# Mutating an antibody Fv against a death-on-curing family toxin

The target was a type II toxin-antitoxin system death-on-curing family toxin from an unclassified Mesorhizobium.

Target sequence (residues unprefixed below): MSEPIWLNSQDIIEINKLVVAEKGENHALVLRDNLDGAVARARQVHAYESQDMLDLAVALMVAVARAHVFEQGNKRTGFIAADVFLKANGYHLTEDWDYLASLLIEVVEHRAQEHDLIDALEVFIEPFT

Starting Fv (heavy chain HC, light chain LC, each numbered sequentially): VH: QVQLVQSGAEVKKPGSSVKVSCKASGYTFSFYHIHWVRQAPGQGLEWMGWIFPFLDLTQYNEKFKGRVTITADKSTSTAYMELSSLRSEDTAVYYCAREDKTLAYWGQGTTVTVSS VL: DIQMTQSPSSLSASVGDRVTITCKASQNIGKQLAWYQQKPGKAPKSLISSANRLVSGVPSRFSGSGSGTDFTLTISSLQPEDFATYFCQQGRSLPLTFGQGTKVEIK

Structure prediction before any mutation:
């Protein structure tokens, strides 16, 4: 299998800018060093834990959402980052933020596990080429 | 209120090129694929390619092999399809469509007529 | 390329009739099939995604079923606004391909 197309920190910054603009919210990066670590999480999972695209996408989603590096829109940015990552790598989700928001909140707040997101998304992920 | 508004009808001579625009509004342009699909008179639908604007990724139907170029301008939320070396069989209505699980939002279509 | 074959190519029906249109894929596409409605001079309108998911705003008289290679669009009670051409489309493999269409005409 080919190497995944990875998102970098600048991609995540641009995603936040677009996400907060949809809601008229403020785009501000407040913790740059935490962003670099969050973005690296998916590569770390790929190198040492799993090469499954959904696992990588959820790792990116949760890392970005938990890092709190933006003034606003951290959770939505995490979700859209995962969505963009999957699309770039030949997959799409058949559900959107509104469906998954409460489960992501529970995972970010440590009341649910990352694998609960993976399990929930498994039925909504489809390949396309 | 997702809308895709395409440029107007074109009449072209064989061997020339056409560039059709597709202006998107009502959603975040960068996050969704834009597809181009054509329909010759009395015929079915034929997929030409897509662009994913956030990463500027494209895929093309090999049938058009080097004649089609799809681009996007994120600052104006506009996708473009250029078809070169036009032939009479390229006479068709050209549609842009946004993917969201399916091709849920379509432009109004742009009629391109290729005649001598 | 995945070939999509629709049956019938046309049919005549009356208001209130149950209409069934089939679509066959040349290879397994799972549930990655969409249905569209098109009226003369208009862009296609999305009806069904993922073989059986009704698109928001589409009347519940439309339903889809199937997986693998054999798919069906059903209109349970045909209405005057349903006279149109219907297309299936596979989303599993590039190039995306459409069925040739089924024209539903008034009897």
């Amino acid at each position: 299998m080919s190497e995944p197309i990875w998102l970098n920190s600048q991609d995540i910054i641009e995603i936040n800018k677009l996400v907060v603009a949809e809601k008229g919210e403020n785009h501000a990066l407040v913790l740059r060093d935490n962003l670099d670590g969050a973005v690296a999480r998916a590569r770390q999972v790929h190198a040492y834990e799993s090469q499954d695209m959904l696992d990588l996408a959820v790792a990116l989603m949760v890392a970005v959402a938990r890092a709190h590096v933006f003034e606003q829109g951290n959770k939505r940015t995490g979700f859209i980052a995962a969505d963009v990552f999957l699309k770039a790598n030949g997959y799409h989700l058949t559900e959107d933020w509104d469906y998954l928001a409460s489960l992501l909140i529970e995972v970010v707040e440590h009341r649910a596990q990352e694998h609960d997101l993976i399990d929930a998304l498994e039925v909504f992920i489809e390949p396309f080429t | 209120q997702v809308q895709l508004v395409q440029s107007g009808a074109e009449v072209k001579k064989p061997g020339s090129s056409v560039k059709v625009s597709c202006k998107a509004s009502g959603y975040t342009f960068s996050f969704y694929h834009i597809h181009w699909v054509r329909q010759a008179p009395g015929q079915g639908l034929e997929w030409m390619g897509w662009i994913f604007p956030f990463l500027d990724l494209t895929q093309y139907n090999e049938k058009f092999k080097g004649r089609v170029t799809i681009t996007a301008d994120k600052s104006t939320s506009t996708a473009y399809m250029e078809l070169s070396s036009l032939r009479s069989e390229d006479t068709a209505v050209y549609y842009c469509a946004r993917e969201d699980k399916t091709l849920a939002y379509w432009g109004q279509g742009t009629t391109v007529t290729v005649s001598s | 390329d995945i070939q999509m074959t629709q049956s019938p190519s046309s049919l005549s029906a009356s208001v209130g009739d149950r209409v069934t249109i089939t679509c066959k894929a040349s290879q397994n596409i799972g549930k990655q099939l969409a249905w569209y409605q098109q009226k003369p001079g208009k862009a296609p309108k999305s009806l069904i995604s993922s073989a059986n998911r009704l698109v928001s705003g589409v009347p519940s008289r439309f339903s889809g079923s199937g997986s693998g290679t054999d798919f069906t669009l059903t209109i349970s009670s045909l209405q005057p606004e349903d006279f149109a051409t219907y297309f299936c489309q596979q989303g599993r493999s590039l190039p995306l391909t459409f069925g040739q269409g089924t024209k539903v005409e008034i009897k």

All structures and outcomes here were computed, and binding was never measured.

## Round 1

HC F31I+F52Y+F54L+L57F was predicted to be strongly deleterious. In the starting baseline, HC F31 (CDR-H1) lay against target I15, L18, V19 and I80, while the three CDR-H2 residues covered neighbouring positions, including V84 and A88. The variant could not be placed reliably. Reshaping so many hydrophobic contacts together may have spoiled the fit.

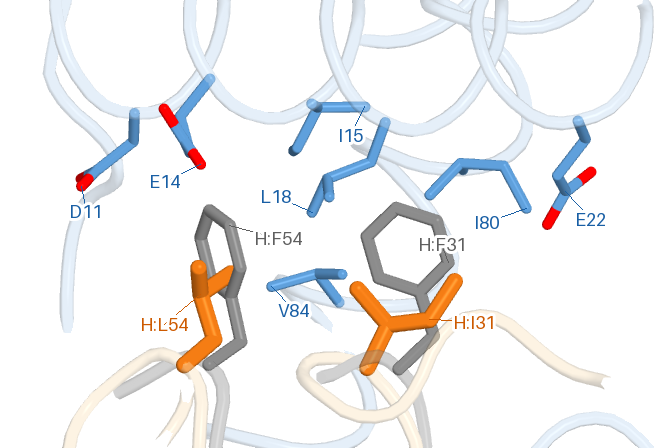
HC F31I and F54L, overlaid on the baseline pose near target I15, L18 and V84, with old side chains gray, new ones orange and target residues blue. Only one of the repeated predictions is pictured each time, with dashes for its possible hydrogen bonds; the text goes by what most predictions agree on, which may be fewer bonds.

## Round 2

With HC S30V+Y32G+L57W and LC S50T, the modelled interface deteriorated sharply. Only HC L57 had made substantial contact, with target I5 and A88. Tryptophan may have been too bulky there, but no dependable pose emerged to check this.

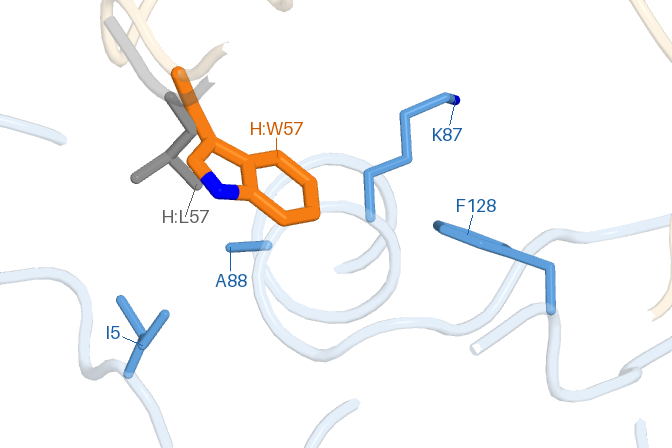
HC L57W beside target I5, K87, A88 and F128.

## Round 3

HC T28A+F54N with LC Q32L+G91F was far inferior by the score, and its placement was uncertain. The mutations removed the side chains that hydrogen-bonded to target E22 (HC T28) and the P127 backbone (LC Q32). They also replaced the HC F54 ring, which had covered I15, L18 and V84, with a polar amide. Any of these could have mattered.

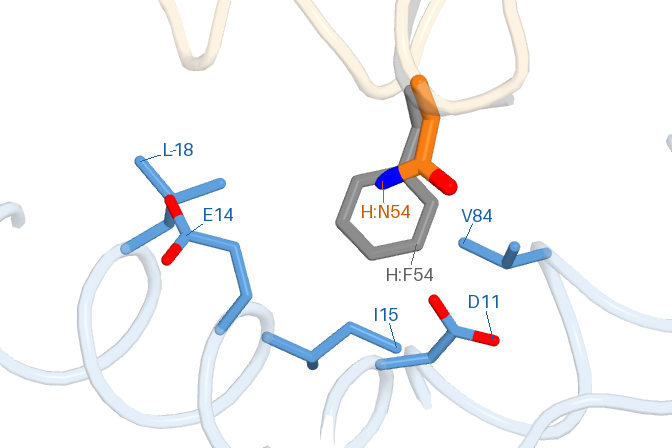
HC F54N, overlaid on the baseline pose near target E14, I15, L18 and V84.

## Round 4

HC T28I+S30H+E99Q with LC G91S was predicted to be beneficial and became the baseline. In CDR-H1, HC I28 gave up the hydrogen bond to target E22 but packed against L18 and E22, and HC H30 turned a glancing contact with L18 into packing. In CDR-H3, HC Q99 exchanged a bond to H92 for contact with F128, while LC S91 only grazed P127. Added nonpolar contact plausibly outweighed the lost bonds, though no mutation was isolated.

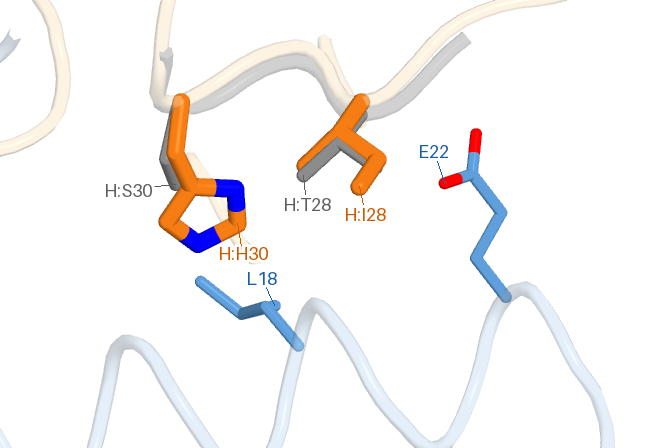
HC T28I and S30H beside target L18 and E22.

## Round 5

HC I28Y+H33M made the modelled interface deteriorate markedly. Both CDR-H1 positions kept their partners: target L18 and E22 for HC Y28, K87 and F128 for HC M33. However, HC F31 lost its backbone hydrogen bond to K87, HC F54 left L18 and HC Q99 left F128, suggesting that the new side chains unsettled their neighbours.

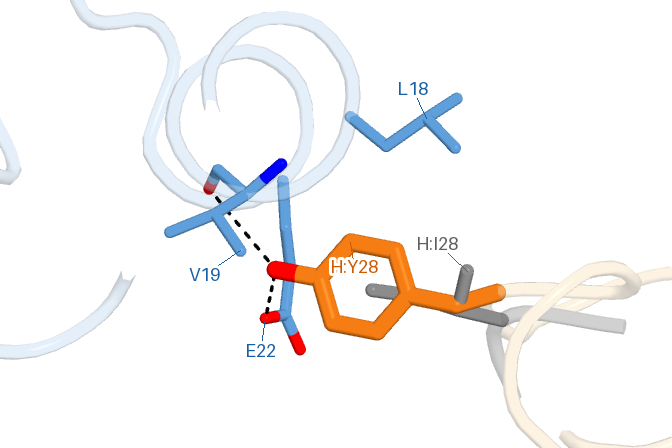
HC I28Y beside target L18, V19 and E22.

## Round 6

HC F54L with LC L94S was predicted to be neutral, so the baseline stood. Leucine retained target E14, I15 and V84 while losing D11 and L18, and the CDR-L3 serine merely brushed T129, where leucine had packed. A smaller hydrophobe at HC 54 seemed adequate, making it an unlikely sole cause of the round 1 result.

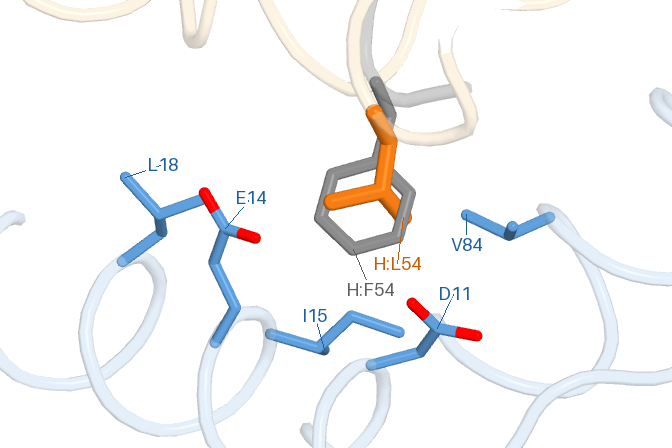
HC F54L beside target D11, E14, I15, L18 and V84.

## Round 7

After HC H33K+F52L, the modelled interface improved, and both mutations were carried forward. HC K33 released target F128 and hydrogen-bonded to the K87 backbone, a natural role for a lysine amine. HC L52 packed against K87 and A88, where phenylalanine had met V84 and K87. LC S91 and LC L96 gained contact with F128, perhaps compensating for the lost salt bridge between LC R53 and E95.

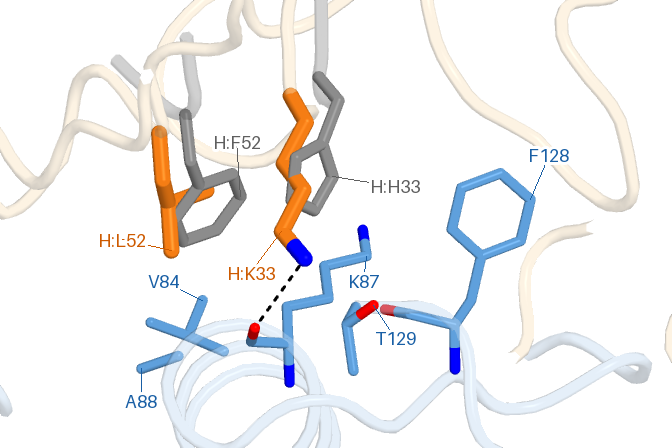
HC H33K and F52L beside target V84, K87, A88 and F128.

## Round 8

HC K33N+F54L was about level with the baseline by the score and was not kept. The shorter asparagine lost the bond to the target K87 backbone, and leucine again covered E14, I15 and V84. The lysine's bond therefore appeared dispensable, at least in this combination.

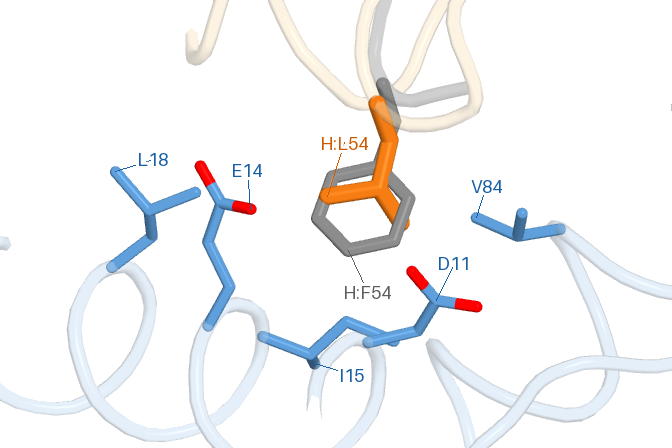
HC F54L with target E14, I15, L18 and V84.

## Round 9

HC L52H with LC S91H proved far inferior by the score. HC H52 left target K87 and A88 for F128. In CDR-L3, LC H91 still bonded to T129 but lost the serine's contact with F128. Hydrogen bonds from HC F31 to K87 and LC Q32 to P127 also disappeared. The polar rings seemed to disturb both parts of the site.

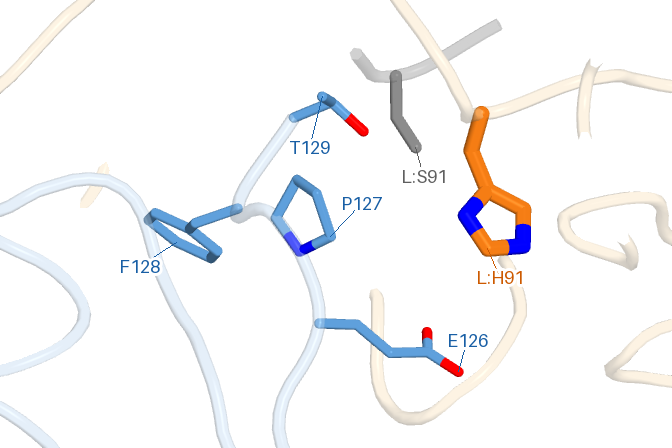
LC S91H beside target P127, F128 and T129.

## Round 10

HC I28A+L52G was predicted to be highly deleterious. Neither shortened residue kept a stable contact, giving up packing on target L18 and E22 at HC 28, and on K87 and A88 at HC 52. HC K33 also slipped from K87 to F128. Side-chain bulk was probably needed at one or both positions.

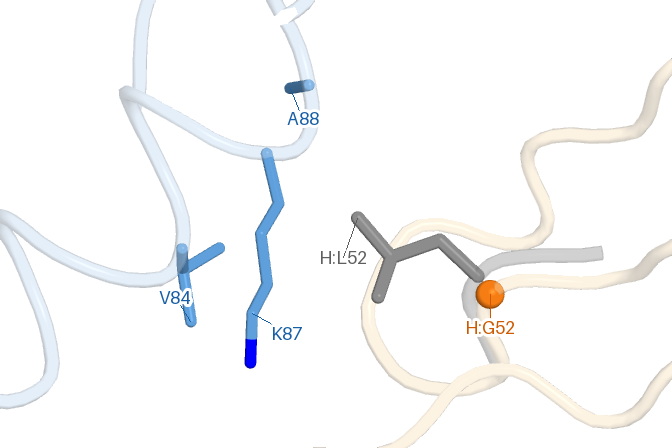
HC L52G beside target V84, K87 and A88.

## Round 11

With HC I28K+F31L and LC S91W+S93R, the modelled interface deteriorated severely. HC K28 formed a salt bridge with target E22 but left L18. HC L31 kept I80 and the bond to K87, yet lost I15, L18 and V84. LC W91 lost the backbone bond to T129, which LC R93, like the serine before it, only skimmed. The new charge pair apparently could not repay the lost hydrophobic coverage.

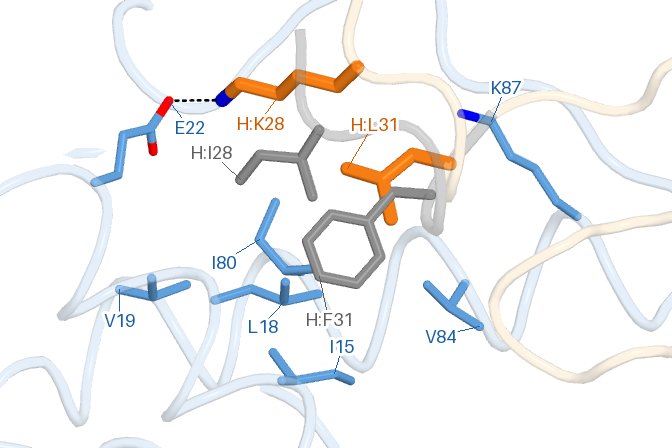
HC F31L and I28K beside target I15, L18, E22, I80 and V84.

## Round 12

HC H35L+K101S with LC Q32I+S91W came out neutral in the prediction and was set aside. HC L35 gained packing on target F128, LC I32 lay against E126 and P127, and LC W91 met H92 and F128. These gains may have balanced the lost bonds to P127 and T129 and the weaker T94 contact of HC S101. Tolerance of tryptophan here pointed toward the other mutations in round 11.

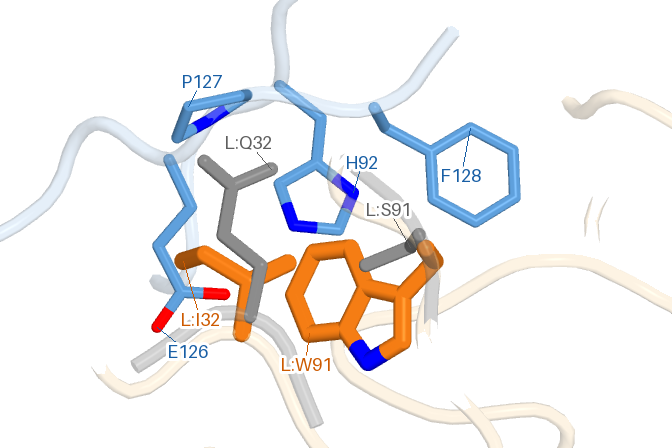
LC S91W and Q32I beside target H92, E126, P127 and F128.

## Round 13

HC K101R with LC S50L left the modelled interface essentially unchanged, and the baseline stayed. Arginine added a hydrogen bond to the target T94 backbone, while the CDR-L2 leucine replaced serine's bond to E126 with packing. The effects may have cancelled, or both may have been small.

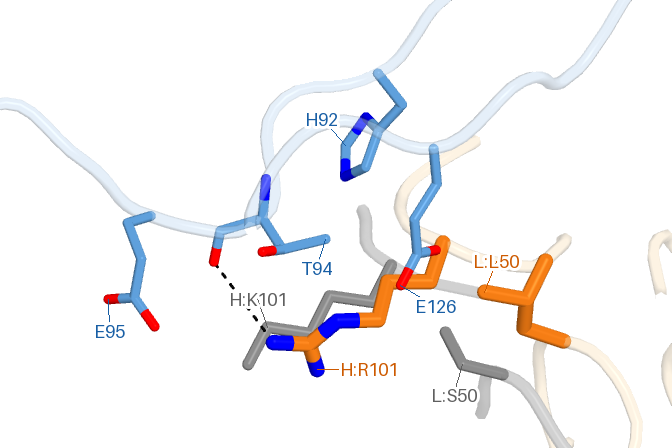
HC K101R and LC S50L beside target T94, E95 and E126.

## Round 14

HC Y32H+D100N was inferior by the score. HC 32 remained at the fringe of target K87, and HC N100 in CDR-H3 gained a backbone hydrogen bond to H92. These contacts did not explain the decline.

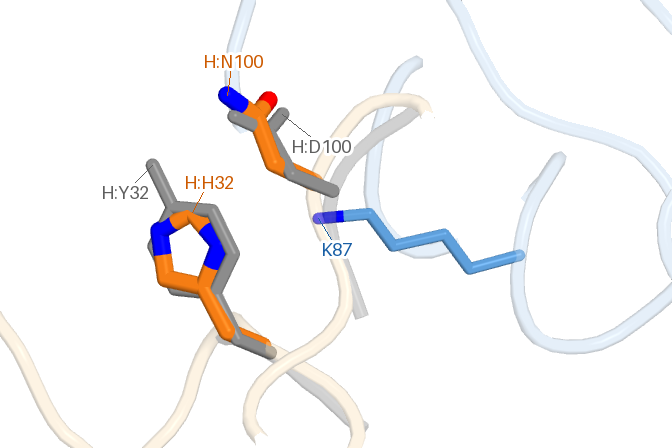
HC D100N and Y32H, shown with target K87.

## Round 15

HC K101S+T102S was predicted to be beneficial and was adopted. Lysine had rested on target T94, whereas HC S101 bonded to H92 through both backbone and side chain. HC S102 came just within reach of F128. Smaller residues may have let CDR-H3 settle against the H92 strand. HC S101 had not made these bonds in round 12, so its effect probably depended on its neighbours.

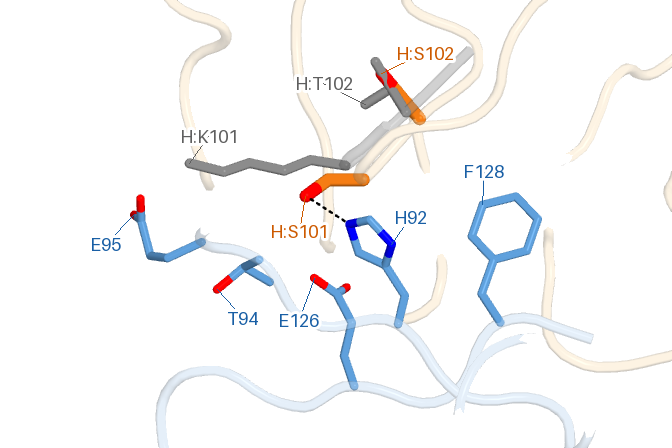
HC K101S and T102S beside target H92, T94 and F128.

## Final design

The best design combined rounds 4, 7 and 15: HC T28I+S30H+H33K+F52L+E99Q+K101S+T102S with LC G91S. It was far superior to the start by the score, with a confidently modelled interface.

Final sequence: VH: QVQLVQSGAEVKKPGSSVKVSCKASGYIFHFYKIHWVRQAPGQGLEWMGWILPFLDLTQYNEKFKGRVTITADKSTSTAYMELSSLRSEDTAVYYCARQDSSLAYWGQGTTVTVSS VL: DIQMTQSPSSLSASVGDRVTITCKASQNIGKQLAWYQQKPGKAPKSLISSANRLVSGVPSRFSGSGSGTDFTLTISSLQPEDFATYFCQQSRSLPLTFGQGTKVEIK

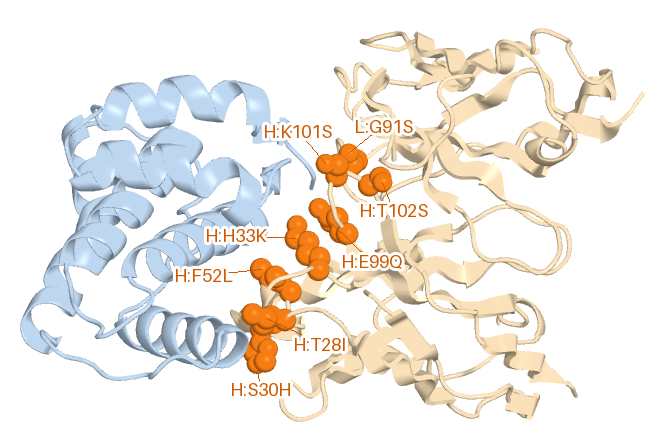
The final complex, with the target pale blue, the binder pale orange and the mutated side chains as orange spheres.

## What the target wants

On the target's helices, the predictions favor hydrophobic coverage. HC F31 spanned I15, L18, V19, I80 and V84, supported by phenylalanine or leucine at HC 54. Medium aliphatic side chains suited HC 28, beside E22, and HC 52 and 57, beside A88.

Along the strands and C-terminal tail, they favor hydrogen bonds from compact polar residues: HC S101 to H92, LC Q32 to P127 and LC S91 to T129. Packing around F128 came from HC Q99, LC S91 and LC L96.

They disfavor combinations that shrink HC F31, replace HC I28 or HC L57, or put glycine or histidine at HC 52, although none of these was tested alone. An added salt bridge or hydrogen bond did not guarantee a better prediction.